Interviewer: What is the target?

Designer: It is the quinol monooxygenase YgiN, from Bacillales.

Interviewer: We start from an antibody Fv, numbered sequentially along each chain.

The target sequence: MIIIHAYLTVNPSQREEFLEKAKRVVTGTQAEAGNISYQLYEDAEQPNTFVILEKWQDQAAVAHHQQTAHFIQFNQDAAGLLAGPAQVEFYHVADNK

The starting design: VH: QVQLVQSGAEVKKPGSSVKVSCKASGGSVRNLTASWVRQAPGQGLEWMGWITGYYKNTNYAQKFQGRVIITADESSNTAYMELNSLKSEDTAVYYCAKYPSRRKRRKKPGNQNALGIWGQGTMVTVSS VL: DIVLTQTPLSLPVSLGDQASISCRSSQSLLKSDGNDNLHWYLQKPGQSPKLLIYKASNRASGVPDRFSGSGSGTDFTLKISRVEAEDLGVYFCSQMKNPRDLTFGAGTKLELK

Structure prediction before any mutation:
């Protein structure tokens, strides 16, 4: 199982556009067969600081995700909405049970 | 700790291309957002572009748009910068540098927009 | 493009002196998170640049407390309370308020008189 934390800091004036675009990538990603979970969260103490918490079956599922239209479209749409580069963390987790 | 190790010095003729490598150690290139910065002899620093290793999205400085190609290869754990149509003005040291990883335990502001770790530099000399 | 203007371009000092370096931005570097997107680097002779100060006033890990950054908006200052030999080199300010616009100041060379 692969866990990904994707940290996204958004310009406040572009918050609503970001949330609209993020909703589309979340919906598309949750339909992928190899996706276990995919949700957007916001830091309760730092407005417009978001994380996408992702769980994937394996590396092949992540590689497939990177080639999807909704992933590519989100990265194109979000490029002008972020206050800086995305910060991504990867974790390899042994299966529970 | 992530370290960035760059390829060796190169001498090139005008009109040719150069491809400088930046190998990550102590971490994966897919976890990086990396910038390329150059410095002509006796001159200041000039940003060329950046790439996100996971997203593989690039952003290029306007001056280099159309001449620079920045890539990342997860299998070799290496980022690359290729500069085409070289001129004598492109003689410089070329650096790769990474943005720092986010730290949950720190109460200070993050330094996500600062270049925290730099490669050793690659001298590229363009002469006829 | 946001232009950063450093003054002075050369700063001759004696060891033990206080040093002060200015960076002025053509636009405000204040971000919506309340932080100024202004950073300071030191490039020692024959070395790569090293991050000293991020977001105007925060010392990077391992940076001595004789280095301090201040300022906001368009006017920023780096101070060295007592210059040591290891502090000699070129100091650069930088900004990335817009992720597609990373720029550097021209640099300030801190050198012995």
């Amino acid at each position: 199982m692969i866990i990904i934390h994707a940290y996204l800091t958004v310009n406040p004036s572009q918050r609503e556009e970001f949330l609209e675009k993020a909703k589309r990538v979340v919906t598309g990603t949750q339909a992928e067969a190899g996706n276990i979970s995919y949700q957007l969260y916001e830091d309760a103490e730092q407005p417009n600081t978001f994380v996408i918490l992702e769980k994937w079956q394996d590396q092949a599922a992540v590689a497939h995700h990177q080639q999807t239209a909704h992933f590519i479209q989100f990265n194109q749409d979000a490029a002008g909405l972020l206050a800086g580069p995305a910060q991504v963390e990867f974790y390899h987790v042994a299966d529970n049970k | 700790q992530v370290q960035l190790v760059q390829s060796g010095a190169e001498v090139k003729k005008p009109g040719s291309s150069v491809k400088v490598s930046c190998k990550a150690s102590g971490g994966s290139v897919r976890n990086l957002t990396a910038s390329w910065v150059r410095q002509a002899p006796g001159q200041g620093l000039e940003w060329m572009g950046w790439i996100t290793g996971y997203y593989k999205n690039t952003n290029y400085a306007q001056k280099f748009q159309g001449r620079v190609i920045i890539t990342a290869d997860e299998s070799s754990n290496t980022a690359y910068m290729e500069l085409n149509s070289l001129k004598s003005e492109d003689t410089a040291v070329y650096y790769c540098a990474k943005y720092p990883s986010r730290r949950k335990r720190r109460k200070k502001p993050g330094n996500q927009n600062a270049l925290g770790i730099w490669g050793q530099g690659t001298m590229v000399t363009v002469s006829s | 493009d946001i232009v950063l203007t450093q003054t002075p371009l050369s700063l001759p000092v004696s060891l033990g002196d206080q040093a002060s370096i200015s960076c002025r931005s053509s636009q405000s570097l204040l971000k919506s998170d309340g932080n100024d997107n202004l950073h300071w680097y030191l490039q020692k002779p024959g070395q790569s640049p090293k991050l000293l100060i991020y977001k105007a006033s925060n010392r990077a890990s391992g940076v001595p407390d004789r280095f301090s950054g201040s300022g906001s908006g368009t006017d920023f200052t780096l101070k060295i309370s007592r210059v040591e030999a290891e502090d000699l080199g070129v100091y650069f300010c930088s900004q990335m308020k817009n992720p597609r616009d990373l720029t550097f100041g021209a640099g300030t060379k801190l050198e012995l008189k």

Where is the site?

Designer: It spans a helical face including target V62, Q66, F71 and N75, the loop around A83 to A86, and strand residues such as V88 and F90. Every structure and binding outcome here comes from computation, not measurement.

Interviewer: Would you expect light-chain M96->L to help this binder engage the target?

Designer: No, it should hinder engagement. In the parent, our best design so far, M96 in CDR-L3 rests against target P85. With leucine, the complex cannot be modelled reliably. Perhaps flexible methionine fits the proline ring better than a branched side chain does.

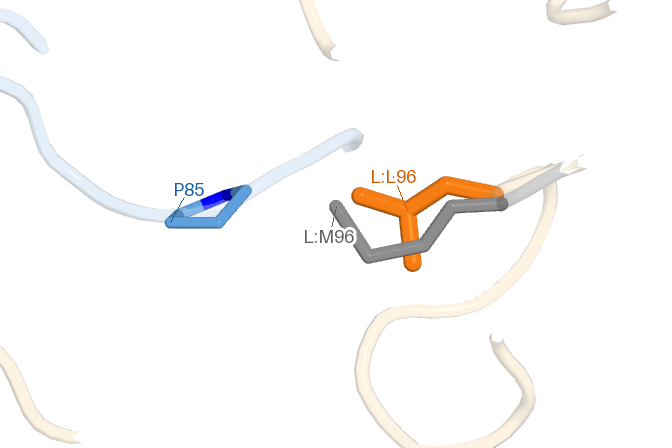
Light-chain M96->L beside target P85, with the old side chain gray, the new one orange and target residues blue. Here and below, any dashes link polar atoms that lie close in one sampled model; the text follows the consensus of the predictions, so the two can differ.

Interviewer: Should I expect light-chain P99->A to leave binding intact, or change it?

Designer: Leave it intact, by the prediction. Alanine keeps this CDR-L3 proline's contacts with target A83 and G84. Its free backbone NH can donate a hydrogen bond, and one does appear between its backbone and A83's, but without evident benefit. The parent stays.

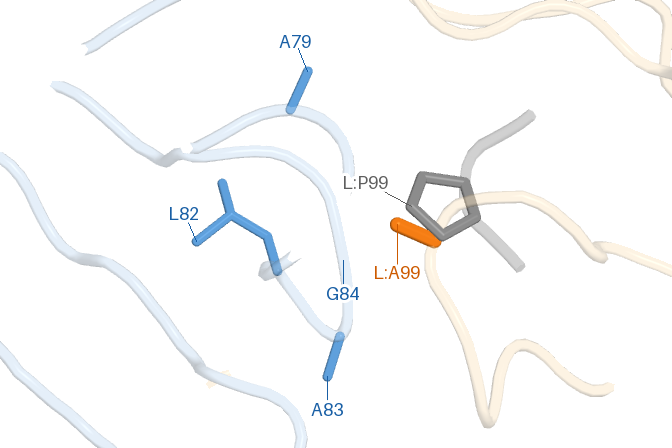
Light-chain P99->A near target L82, A83 and G84.

Interviewer: What happens to binding when the binder carries heavy-chain Y54->L?

Designer: Predicted binding deteriorates. Y54 in CDR-H2 nestles among target V62, Q66, F71, V88 and F90, and its backbone hydrogen-bonds to Q66. Leucine yields no trustworthy placement, so I infer that this largely hydrophobic pocket favors a broad ring.

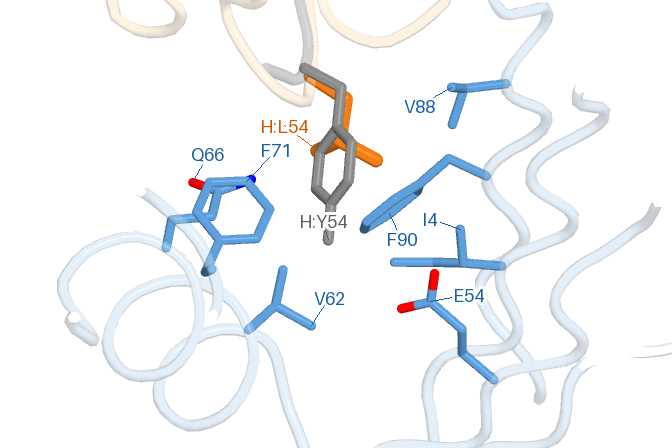
Heavy-chain Y54->L among target V62, Q66, F71, V88 and F90.

Interviewer: I need a binder at least as good as the parent. Does light-chain P99->F clear that bar?

Designer: Yes, it is predicted to match it, though not to displace it. Phenylalanine keeps target A83 and G84 and also reaches P85. The position apparently tolerates bulk without rewarding it.

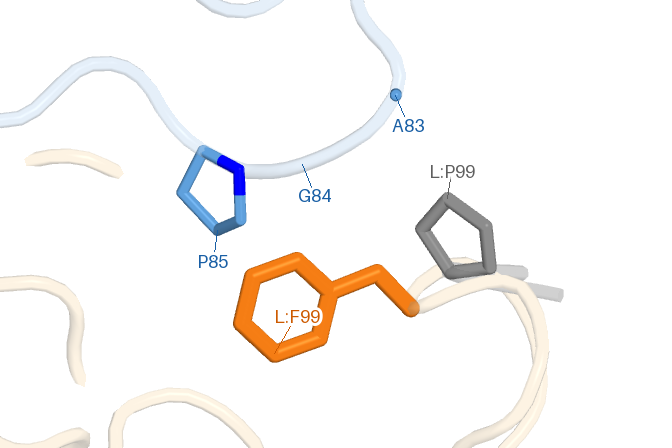
Light-chain P99->F near target A83, G84 and P85, with the old binder laid onto the new pose.

Interviewer: Would you expect heavy-chain Y55->M to help engagement?

Designer: Yes, it should help, and this becomes the parent. The CDR-H2 tyrosine touches target F71, N75, A86 and V88. Methionine trades F71 for L8, perhaps because its slender chain reaches where a ring cannot. Elsewhere, heavy-chain N59 gains a hydrogen bond to the target A79 backbone and heavy-chain E74 gains one to Q66, while heavy-chain R30 loses its bond to target H92.

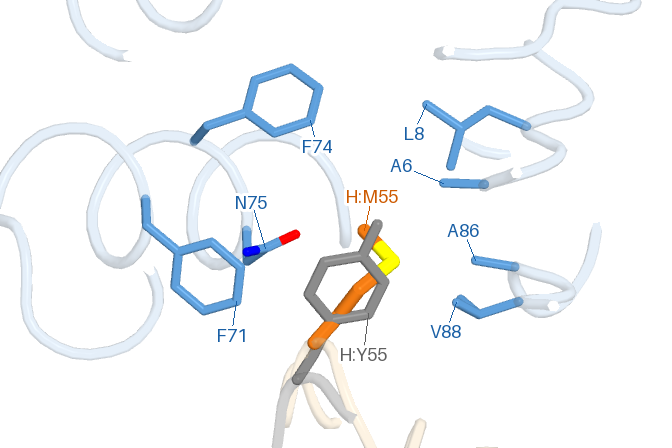
Heavy-chain Y55->M among target L8, F71, N75, A86 and V88.

Interviewer: Should heavy-chain Y54->T leave binding intact, or change it?

Designer: Change it, much for the worse, in the prediction. Tyrosine fills its pocket, now touching target I4 too, whereas the threonine variant has no dependable modelled arrangement. Small and polar, threonine presumably covers too little of that surface.

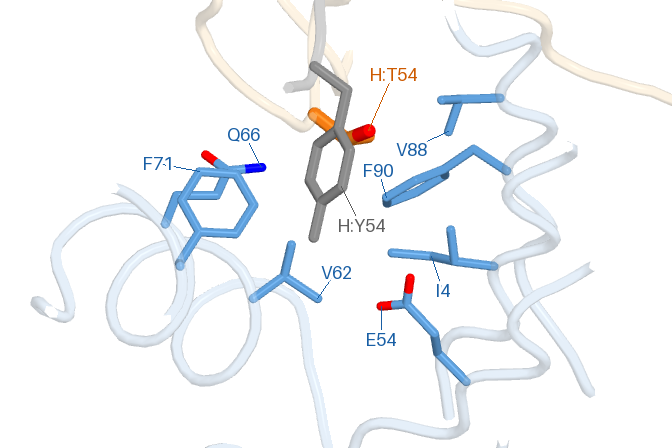
Heavy-chain Y54->T among target I4, V62, Q66, F71, V88 and F90.

Interviewer: What happens with heavy-chain T33->S?

Designer: Predicted binding improves, so the mutation is kept. Both residues at this CDR-H1 position touch target P85 and hydrogen-bond to the A86 backbone. Serine retains the hydroxyl and sheds a methyl, but the unchanged contacts don't explain the gain.

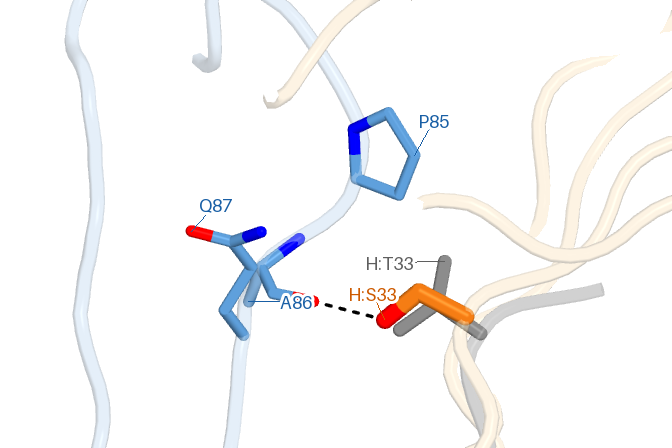
Heavy-chain T33->S beside target P85, A86 and Q87.

Interviewer: Does light-chain P99->A, on this parent, at least equal it?

Designer: Yes, and it is predicted to surpass it, so it is carried forward. Proline here touches target L82 and A83, and alanine only A83, which hardly explains an improvement. The same mutation was neutral earlier, so its value seems to depend on the surrounding design.

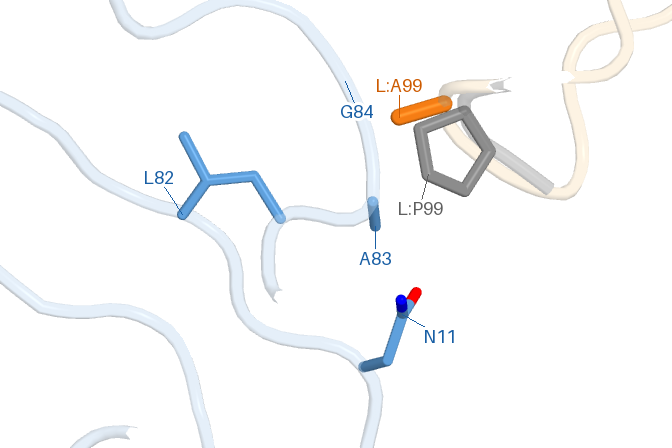
Light-chain P99->A near target L82, A83 and G84.

Interviewer: Would you expect heavy-chain P109->I to help?

Designer: No, modelled engagement seems unaffected. Neither residue at this CDR-H3 position makes lasting contact with the target, and the parent stands.

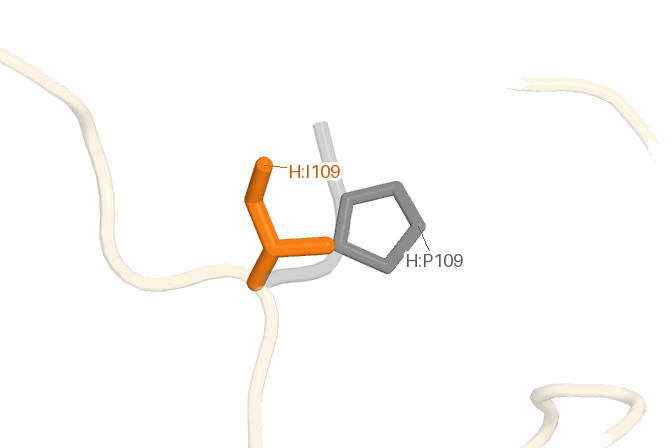
Heavy-chain P109->I, with no target residue close enough to draw.

Interviewer: Should I expect heavy-chain S28->F to preserve binding, or alter it?

Designer: Alter it, with a large predicted loss. This CDR-H1 serine has no persistent target contact, and phenylalanine only grazes F90. Heavy-chain N31 gains contact with F90, and light-chain D33 with Q46. But heavy-chain T52 loses target P85, Y54 loses V62, and N57 loses its hydrogen bond to the N75 backbone. Bulk at the edge may unsettle CDR-H2.

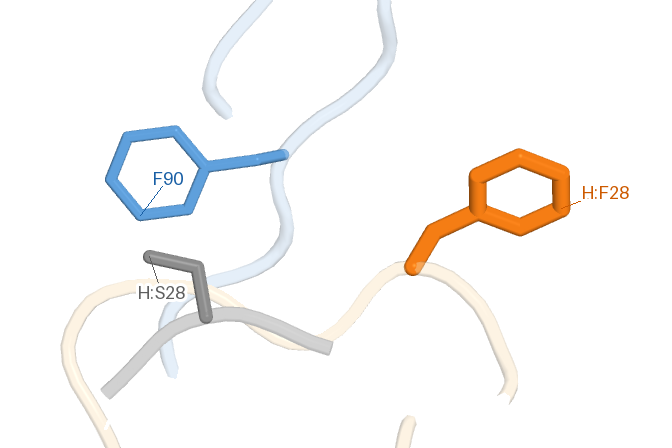
Heavy-chain S28->F near target F90, with the old binder laid onto the new pose.

Interviewer: What happens when the binder carries heavy-chain N31->L?

Designer: Predicted binding deteriorates sharply. In CDR-H1, asparagine and leucine both merely brush target V88 and F90. Heavy-chain Y54 gains a hydrogen bond to target E54 but loses V62 and F90, and heavy-chain E74 loses its bond to Q66. The damage looks indirect, through a shifted tyrosine.

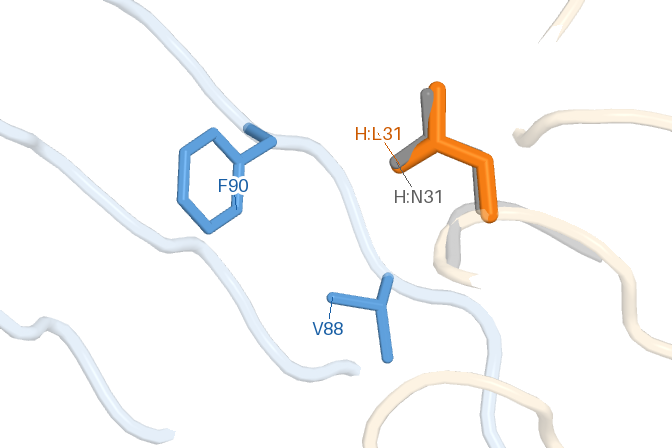
Heavy-chain N31->L near target V88 and F90.

Interviewer: Is light-chain K97->Y at least as good as the parent?

Designer: Yes, it should match it, though it isn't adopted. Either side chain at this CDR-L3 position only skims target A83, so exchanging charge for a ring seems to matter little, even though heavy-chain T52 loses contact with P85.

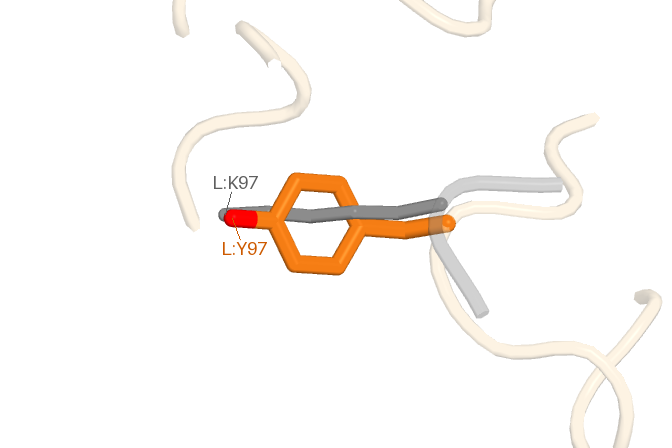
Light-chain K97->Y, with no target residue close enough to draw.

Interviewer: Would you expect heavy-chain Y54->L to help on the current parent?

Designer: No, it should hinder engagement severely. Tyrosine still spans the pocket from target V62 to F90, and leucine again leaves the complex without a credible model. Hydrophobicity alone appears insufficient.

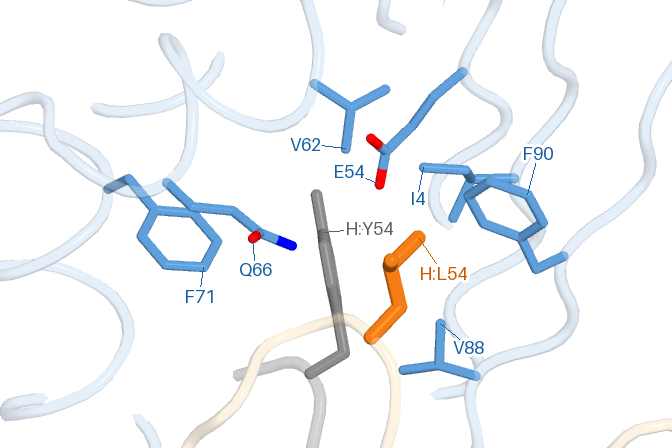
Heavy-chain Y54->L among target V62, Q66, F71, V88 and F90.

Interviewer: Should heavy-chain K104->H leave binding intact, or change it?

Designer: Leave it intact, as modelled. Neither residue at this CDR-H3 position consistently meets the target, so the lysine's charge appears dispensable. The parent stays.

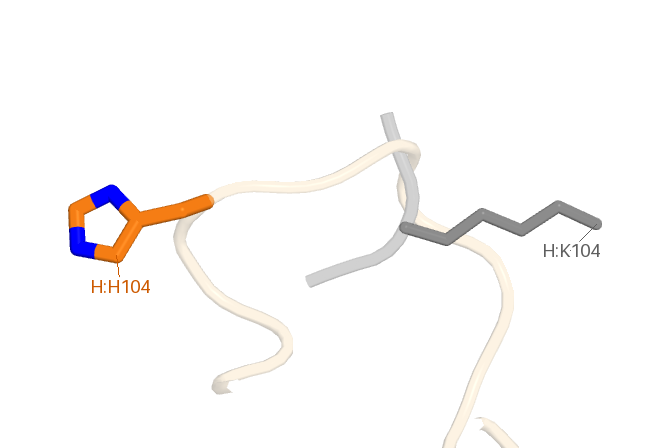
Heavy-chain K104->H, with the old binder laid onto the new pose and no target residue close enough to draw.

Interviewer: What happens to binding with heavy-chain N57->W?

Designer: It is predicted to deteriorate greatly. This CDR-H2 asparagine touches target N75 and hydrogen-bonds to its backbone. Tryptophan loses that bond while reaching L8, F74, N75, A78 and A86. Heavy-chain M55 swaps L8 for F71, W50 loses G84 and Y54 loses F71, although light-chain A99 gains contact and a backbone hydrogen bond with L82. The big ring probably displaces well-fitted neighbors.

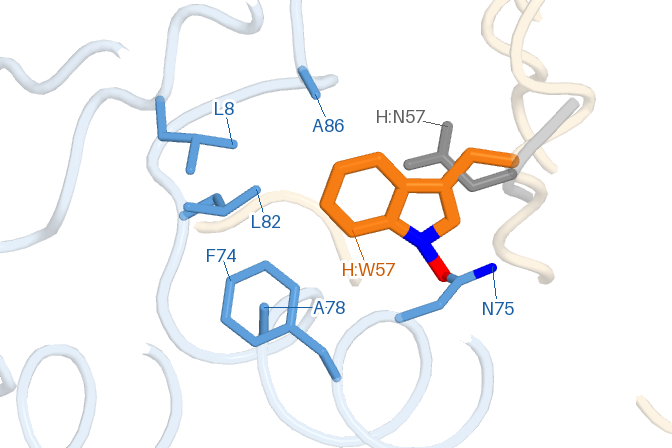
Heavy-chain N57->W among target L8, F74, N75, A78 and A86.

Interviewer: Which design comes out best?

Designer: The one with heavy-chain Y55->M and T33->S plus light-chain P99->A. It is predicted to bind far better than the start, with a confidently modelled interface.

Its sequence: VH: QVQLVQSGAEVKKPGSSVKVSCKASGGSVRNLSASWVRQAPGQGLEWMGWITGYMKNTNYAQKFQGRVIITADESSNTAYMELNSLKSEDTAVYYCAKYPSRRKRRKKPGNQNALGIWGQGTMVTVSS VL: DIVLTQTPLSLPVSLGDQASISCRSSQSLLKSDGNDNLHWYLQKPGQSPKLLIYKASNRASGVPDRFSGSGSGTDFTLKISRVEAEDLGVYFCSQMKNARDLTFGAGTKLELK

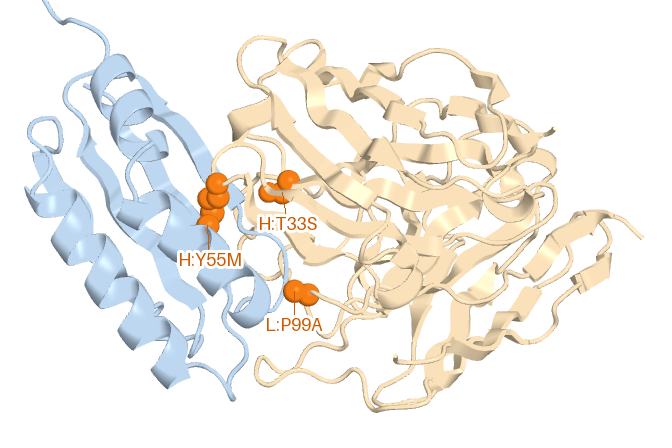
The whole final complex, with the target pale blue, the binder pale orange and side chains that differ from the start as orange spheres.

Interviewer: What does this target want from a binder?

Designer: The predictions favor tyrosine at heavy-chain 54, in the pocket of target V62, F71, V88 and F90, with flexible methionine at 55 reaching L8. They favor compact polar residues bonding to the target backbone: heavy-chain S33 to A86, N57 to N75 and N59 to A79. Around target A83 to P85, they prefer light-chain M96 and, in this setting, A99. Heavy-chain W50, T52 and Y99 also cover P85, and R103 forms a salt bridge with target E89, though none of these is varied.

They argue against shrinking heavy-chain Y54, putting leucine at light-chain 96, and adding hydrophobic bulk at heavy-chain 28, 31 or 57, where it seems to disturb the contacts that carry the interface.